# Reading a nanobody interface on a Raineyella S4 domain

The target was an RNA-binding S4 domain-containing protein from Raineyella, possibly a single domain of the full protein.

Target sequence: MQSTSGPRTPGQDPQDTPPGAADDPISSAADEQTIKLGQFLKWANLAESGAEARELVQGGYVRVDGEVETRRGRHLHVGQQVTLAYPGEDEITVVVEDL

Starting nanobody (VHH): EVQLVESGGGLVQAGDSLRLSCTASGRTLSDYNVAWFRQAPGKEREFVSVIRWSSGRTDYADSVRGRFSISADSAKNTVYLQMNSLKPEDTAVYYCAVTNGGFRIVTVPERLFKHWGQGTQVTVSS

Folding the sequences together gives this model.
């Protein structure tokens, strides 16, 4: 279970989501061809479920363009590389195409 | 569910050519990454070639690059592996396999592929 301990404001509901950062900071028509990292991991068979995708990403086992990404809501663009580097297994790298 | 049938295997001499076919039913292959793998006796199954059908992008294992060519025929829902300049080391059972499209595969582990054919034997004698 992901339990983000981002600052909870007084009067917060049971959501434990950090403020405002789940999606890209702005949406523009030029960026309409994206997919979120967690969705992509399921689509590419790198994760079998949303829960597994969250665990892999938040556990630091996923890189985007070579850098560890811990936000499963990170938007991916065509041409970006996604690498799964789970300990004890060979790394798997794919490149996003045809969003 | 997609079903894959390989064909075209056989016994050939070193230096010969052979073309394998992988025909799908149940689903159109044009939405998939389609790959060939092979397994020689006593060895692990290894990647041979992949095509991202919609883009036409292809890749090959180094051991076959320049000798093998992967292609697709949408009308027949079929992917081909043209194998030229065959060597005894190419002796193996050849499998076709598919996974979802929308990405190009850089490192090609077999676990990305959910659906597999039953394989066709290729034997290359010296």
């Amino acid at each position: 279970m992901q339990s983000t301990s981002g600052p909870r404001t007084p009067g917060q509901d049971p959501q434990d989501t950090p403020p405002g950062a789940a999606d890209d900071p702005i949406s523009s028509a030029a960026d309409e061809q994206t997919i979120k990292l967690g969705q992509f991991l399921k689509w590419a068979n790198l994760a079998e479920s949303g829960a597994e995708a969250r665990e892999l990403v938040q556990g630091g086992y996923v890189r985007v363009d070579g850098e560890v990404e811990t936000r499963r809501g990170r938007h991916l663009h065509v041409g970006q590389q996604v690498t799964l580097a789970y300990p004890g297994e060979d790394e798997i790298t794919v490149v996003v195409e045809d969003l | 569910e997609v079903q894959l049938v390989e064909s075209g295997g056989g016994l050939v001499q070193a230096g010969d050519s052979l073309r394998l076919s992988c025909t799908a039913s149940g689903r159109t292959l044009s939405d998939y990454n389609v790959a060939w793998f092979r397994q020689a006796p006593g060895k692990e199954r290894e990647f041979v070639s992949v095509i991202r059908w919609s883009s036409g992008r292809t890749d090959y294992a180094d051991s076959v690059r320049g000798r093998f060519s992967i292609s697709a025929d949408s009308a027949k829902n079929t992917v081909y592996l043209q194998m030229n300049s065959l060597k005894p080391e190419d002796t193996a059972v050849y499998y076709c396999a598919v996974t979802n499209g929308g990405f190009r595969i850089v490192t090609v582990p077999e676990r990305l592929f959910k659906h597999w054919g039953q394989g066709t034997q290729v034997t290359v004698s010296s």

Residues are numbered sequentially along each chain, not by an antibody convention. Nothing was measured in a lab: all structures were computed, and each effect was judged from the predicted interface.

The starting binder sat on the target mainly through CDR3. Its backbone paired with the target's T93 and V95, in a strand, and with E97 just beyond. Binder F103 lay between that strand and a target helix bearing F40, W43 and A44, while the ends of CDR3 met the target's loop residue N45. From CDR2, R52 and R57 formed salt bridges with the target's acidic tail. This design served as the current lead when the trials began.

## 1. N33->Q + I105->L

Binder N33, in CDR1, had no lasting contact with the target, and I105, in CDR3, only grazed the target's T93 and V94. In the N33->Q + I105->L variant, the binder's predicted hold was much stronger, and it became the current lead.

Q33 and L105 touched no more than their predecessors, although binder L112 now leaned against target N45. The contacts hardly explained so large a gain, and neither replacement could be credited alone.

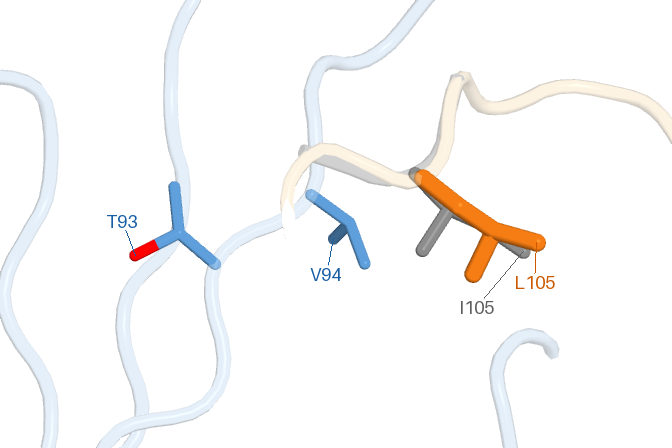
I105->L beside target T93 and V94, with the old side chain in gray, the new one in orange and target residues in blue. Each close-up shows one of several predicted models, with close polar atoms joined by dashes; the text counts only contacts that most of the models share.

## 2. R111->E + K114->S

In CDR3, R111 formed a salt bridge with target E89, hydrogen-bonded to the backbone of L46 and rested on I92. Binder K114 lay against target N45. The expected effect on affinity was strongly detrimental, and the pair was dropped.

E111 put a negative charge near E89, and S114 scarcely reached N45. Turning attraction into repulsion was a likely cause, though the shorter side chain at 114 may have contributed.

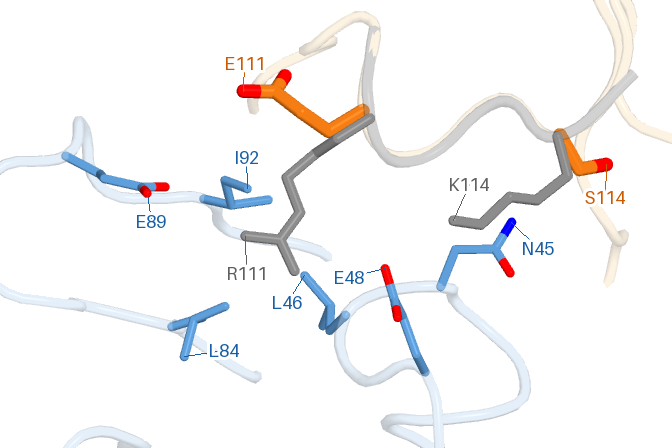
R111->E + K114->S with target N45, L46, E48, E89 and I92.

## 3. F103->W

F103, in the middle of CDR3, nestled among the target's F40, W43, A44 and V94. Carrying F103->W, the binder was predicted to bind far less readily, so phenylalanine stayed.

Tryptophan touched the same residues, while binder R111 lost its hydrogen bond to target L46. The larger ring system may have fitted poorly between helix and strand, but the contacts alone did not show why.

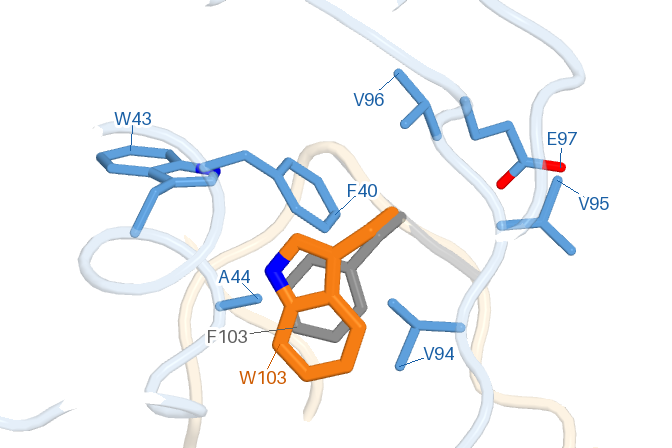
F103->W among target F40, W43, A44 and V94.

## 4. T99->N

T99, at the start of CDR3, hydrogen-bonded to target N45. In the T99->N variant, the modelled hold on the target was weaker, and the current lead stood.

Asparagine bonded to the backbone of target A44 instead. Binder R111 traded its bond to L46 for one to N45, and L112 no longer leaned on N45. A longer polar side chain seemed to disturb the fit around this target loop.

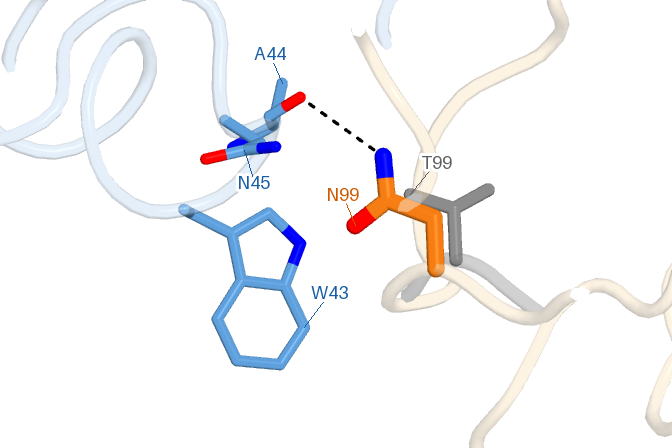
T99->N near target W43, A44 and N45.

## 5. T99->I

This trial replaced the same threonine, the hydrogen-bond partner of target N45, with a nonpolar residue. The predicted effect on affinity was beneficial, and T99->I joined the current lead.

Isoleucine rested against N45. Binder K114 gained a salt bridge with target E48, while R111 lost its bond to L46. Isoleucine shares threonine's branching near the backbone, so a snug shape probably mattered more here than a hydrogen bond.

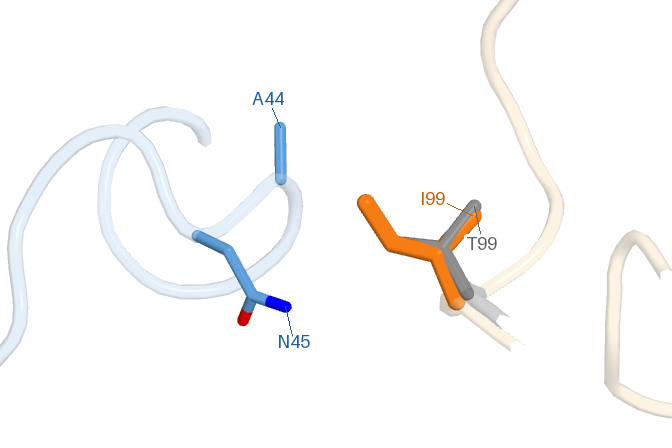
T99->I next to target A44 and N45.

## 6. G102->P

G102, in CDR3, made a backbone-to-backbone hydrogen bond with target E97. With G102->P, the binder was expected to bind much less readily, and the replacement was discarded.

Proline kept the bond to E97 and pressed against target W43 and L99, and binder V106 and T107 gained contacts along the strand. However, binder N100 and G101 lost their hold on W43. The turn probably needed glycine's small size or its freedom of backbone angles.

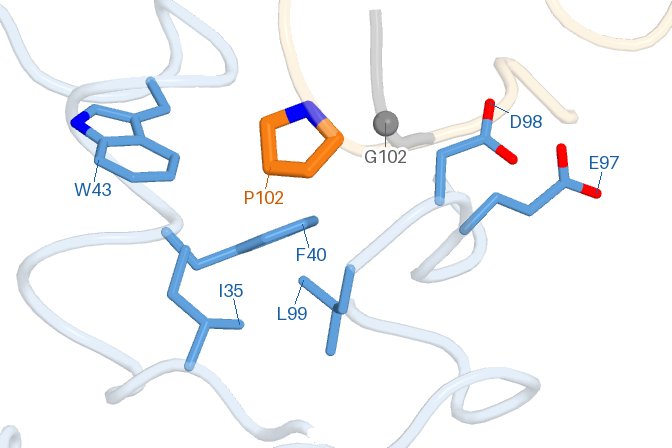
G102->P with target F40, W43, E97, D98 and L99.

## 7. R57->Y

R57, in CDR2, formed a salt bridge with target E97. In the R57->Y variant, the computed hold was weaker, so arginine was retained.

Tyrosine made no persistent contact with the target. Losing a positive charge beside the acidic tail was the simplest explanation.

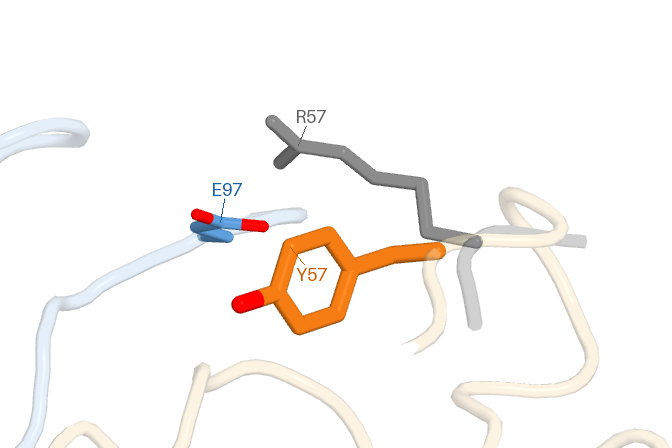
R57->Y near target E97.

## 8. F103->L

Here a smaller side chain replaced the CDR3 phenylalanine that touched target F40, W43, A44 and V94. The modelled effect on affinity was strongly detrimental, and the current lead was unchanged.

Leucine reached the helix but not V94. Binder G101 lost its bond to W43 and I99 its contact with N45, although G102 and T107 gained bonds to the target's backbone. Together with the tryptophan trial, this suggested a pocket closely matched to a phenyl ring.

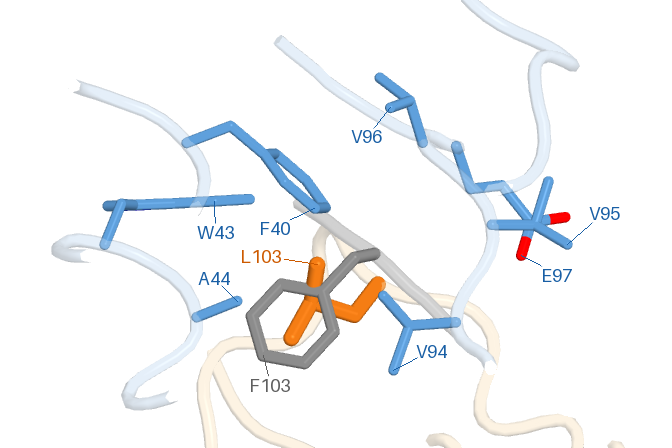
F103->L among target F40, W43, A44 and V94.

## 9. R111->P

In the current lead, CDR3's R111 paired with target E89, bonded to the backbone of D90 and lay on I92. Bearing R111->P, the binder was predicted to bind far less readily, and proline was not kept.

P111 had no stable partner on the target, and the binder shifted to a different pose. Proline removed the charge and reach of arginine and also restricted the backbone. Both replacements at this position were consistent with arginine anchoring that end of the interface.

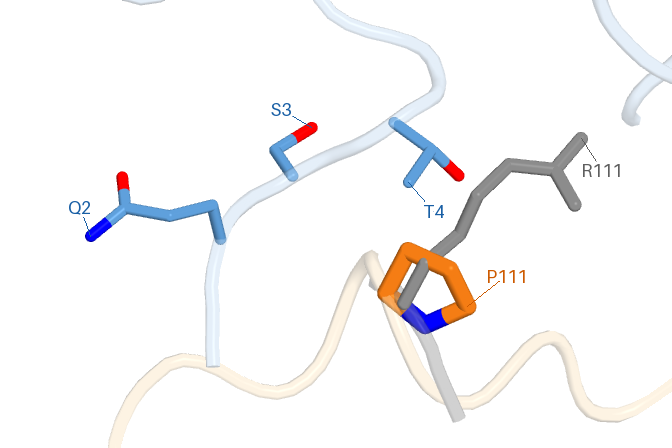
R111->P, with the old binder laid onto the new pose and target Q2, S3 and T4 drawn.

## 10. N100->Y

N100, in CDR3, lay against target W43 and hydrogen-bonded to its backbone. In the N100->Y variant, the predicted hold was much weaker, so asparagine stayed.

Tyrosine still touched W43 but did not bond to it. Binder G101 also lost its bond to W43, while G102 gained one to D98. A short amide apparently suited the end of the helix, where backbone groups are free to accept hydrogen bonds, better than a bulky ring did.

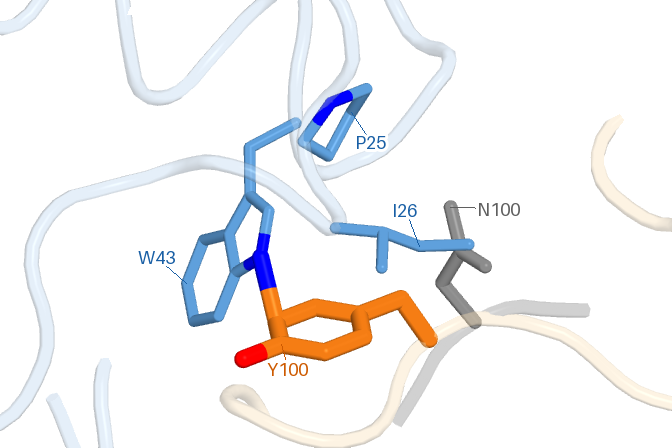
N100->Y with target P25, I26 and W43.

## 11. R104->T

R104, in CDR3, paired its backbone with target V95, lay across V95 and E97, and formed a salt bridge with E97. The expected effect on affinity was detrimental, and the replacement was set aside.

Threonine preserved the backbone pairing and hydrogen-bonded to E97. That neutral bond probably could not make up for arginine's charge and the surface its long side chain had covered.

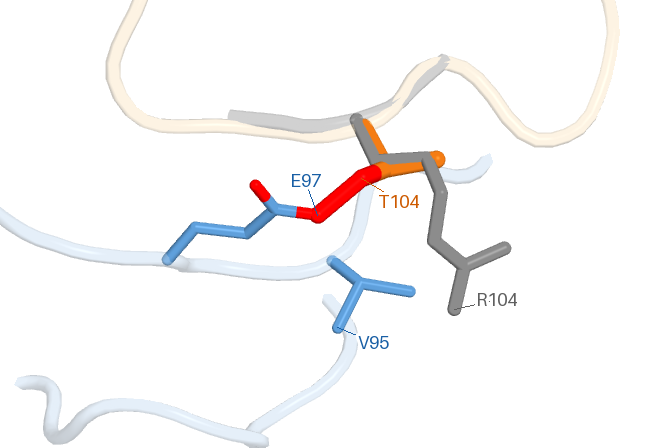
R104->T beside target V95 and E97.

## 12. T107->F

In the current lead, CDR3's T107 only brushed target E91 and T93. With T107->F, the binder was modelled as binding less readily, and threonine remained.

Phenylalanine made only glancing contact with T93. The contacts said little about the loss, though a large hydrophobic ring may have been ill suited to this polar edge.

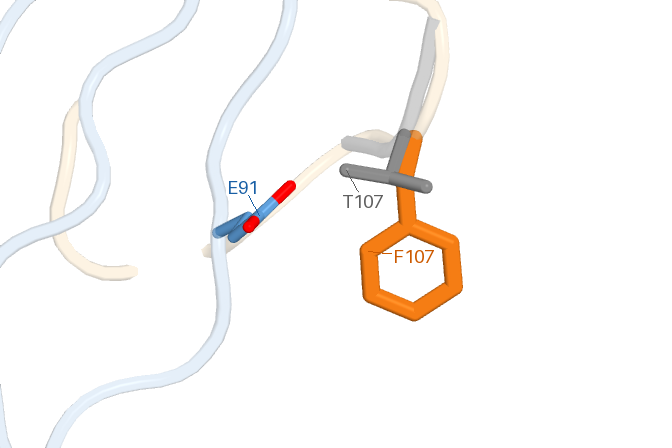
T107->F near target E91.

## 13. P109->A

P109, in CDR3, rested on target I92. In the P109->A variant, the predicted hold was essentially unchanged, and the current lead kept proline.

Alanine also touched I92. Binder T107 gained contact with I92 and bonds to T93, while I99 and L112 no longer leaned on N45. A small nonpolar side chain seemed sufficient here, with the changes elsewhere perhaps cancelling out.

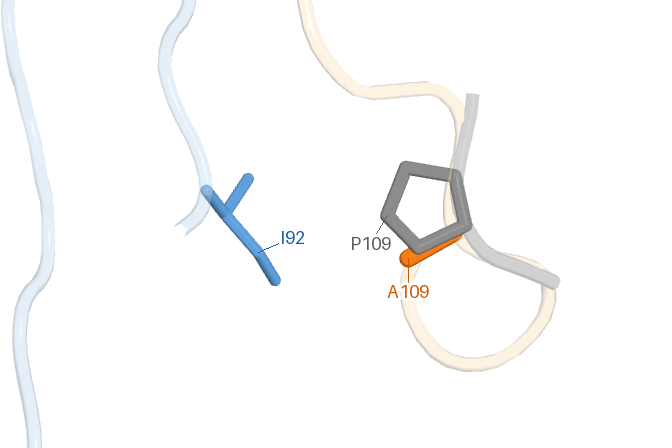
P109->A beside target I92.

## 14. I99->E

I99, at the start of CDR3, lay against target N45. The computed effect on affinity was strongly detrimental, so isoleucine was retained.

Glutamate found no lasting partner. Binder N100 and G101 lost contacts with W43, and L112 lost its bond to N45, despite gains by R52, R57 and T107. Like asparagine, glutamate is polar and lacks the branching of threonine and isoleucine, and its charge probably made the mismatch greater.

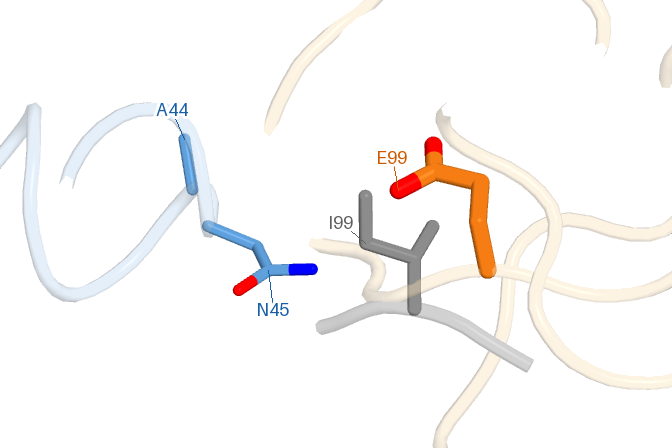
I99->E near target A44 and N45.

## 15. W53->V

W53, in CDR2, made no sustained contact with the target. Carrying W53->V, the binder was predicted to bind more readily, and this variant became the current lead.

Valine did not engage the target either, so the contacts offered no explanation. An indirect effect on CDR2, whose neighbouring arginines faced the acidic tail, was one possibility.

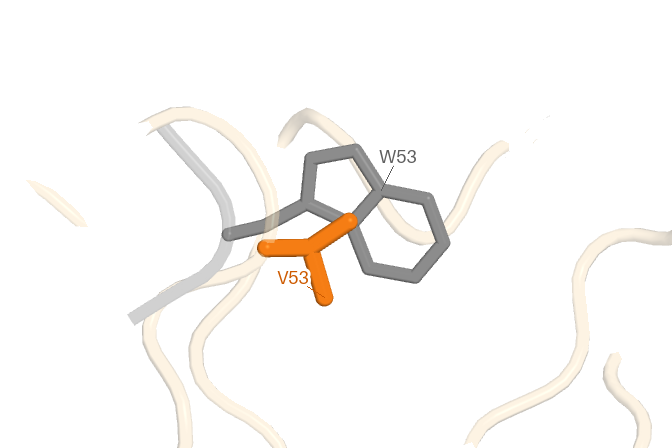
W53->V, with no target residue close enough to be drawn.

## 16. N100->I + G102->A

In CDR3, N100 touched target W43 and bonded to its backbone, while G102 paired with the backbone of E97. In the N100->I + G102->A variant, the modelled hold was far weaker, and both replacements were dropped.

I100 only skimmed W43, and binder G101 lost its bond to that residue. A102 kept the E97 bond and touched W43 and D98. Binder R52 swapped a backbone bond to D98 for a salt bridge, and T107 gained bonds to T93. The replacements could not be separated, but, as in earlier trials at both positions, loosened bonding to W43 was a plausible cause.

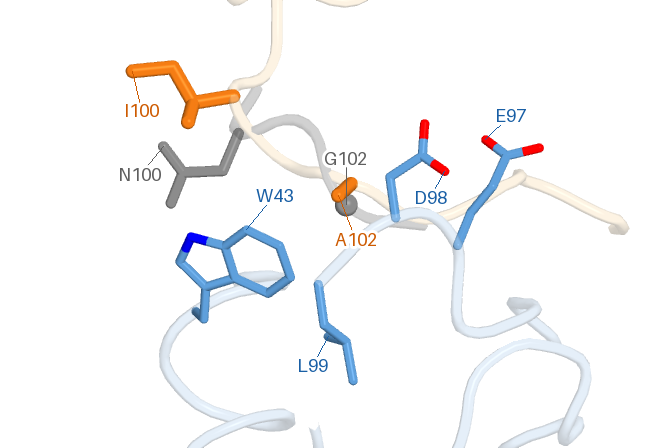
N100->I + G102->A with target W43, E97, D98 and L99.

## 17. G101->A + L112->I

These CDR3 residues used their backbones to bond to the target, G101 to W43 and L112 to N45. L112 also lay against N45, L46 and I92. Essentially no effect on affinity was expected, and the current lead stood.

Both backbone bonds survived. I112 lacked leucine's side-chain contacts, while binder T107 gained bonds to T93. The backbone bonds may have mattered more than these side chains, although opposing effects could have cancelled.

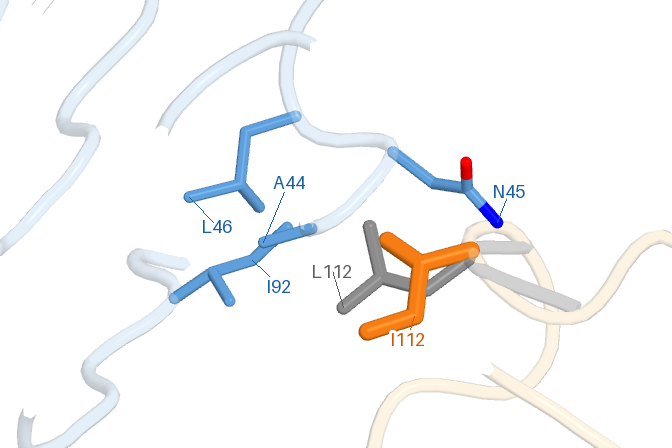
L112->I with target A44, N45, L46 and I92.

## The resulting design

The best design overall came from trial 15 and carried N33->Q + W53->V + T99->I + I105->L. Its interface was modelled with confidence, and it was predicted to bind much more strongly than the starting design.

Final sequence: EVQLVESGGGLVQAGDSLRLSCTASGRTLSDYQVAWFRQAPGKEREFVSVIRVSSGRTDYADSVRGRFSISADSAKNTVYLQMNSLKPEDTAVYYCAVINGGFRLVTVPERLFKHWGQGTQVTVSS

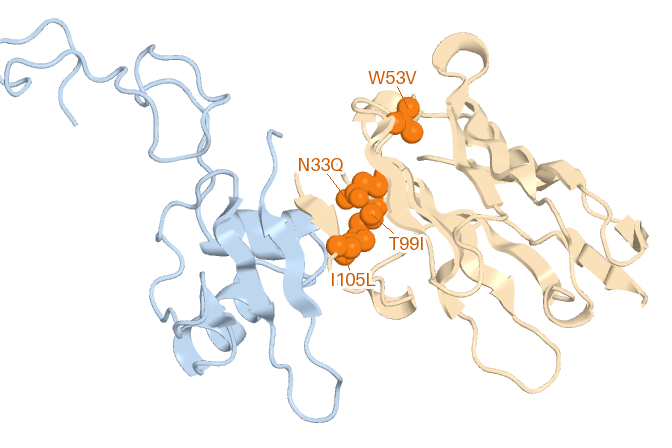
The whole final complex, with the target in pale blue, the binder in pale orange and the side chains that differ from the start as orange spheres.

## What this target wants from a binder

The predictions favored a CDR3 that paired its backbone with target T93, V95 and E97 and placed phenylalanine at binder position 103, among target F40, W43, A44 and V94. Both a larger and a smaller side chain there were costly. Just before it, they favored asparagine at 100 and glycine at 102, with the backbone of 101 bonded to target W43. Every variant that lost this bond fared much worse, whatever it gained elsewhere.

Against target N45, binder position 99 did best with branched, nonpolar isoleucine. The acidic residues at either end of the site called for arginine: binder 57 and 104 near target E97, and binder 111 near E89. Binder 109 tolerated alanine, as did 101 when paired with isoleucine at 112. Away from the main contacts, valine was favored at 53, as were glutamine at 33 and leucine at 105 together, for reasons the contacts left open.

The changes to avoid, by these predictions, were asparagine or glutamate at binder 99, bulky rings at 100 or 107, proline at 102 or 111, and the loss or reversal of positive charge facing the target's acidic residues.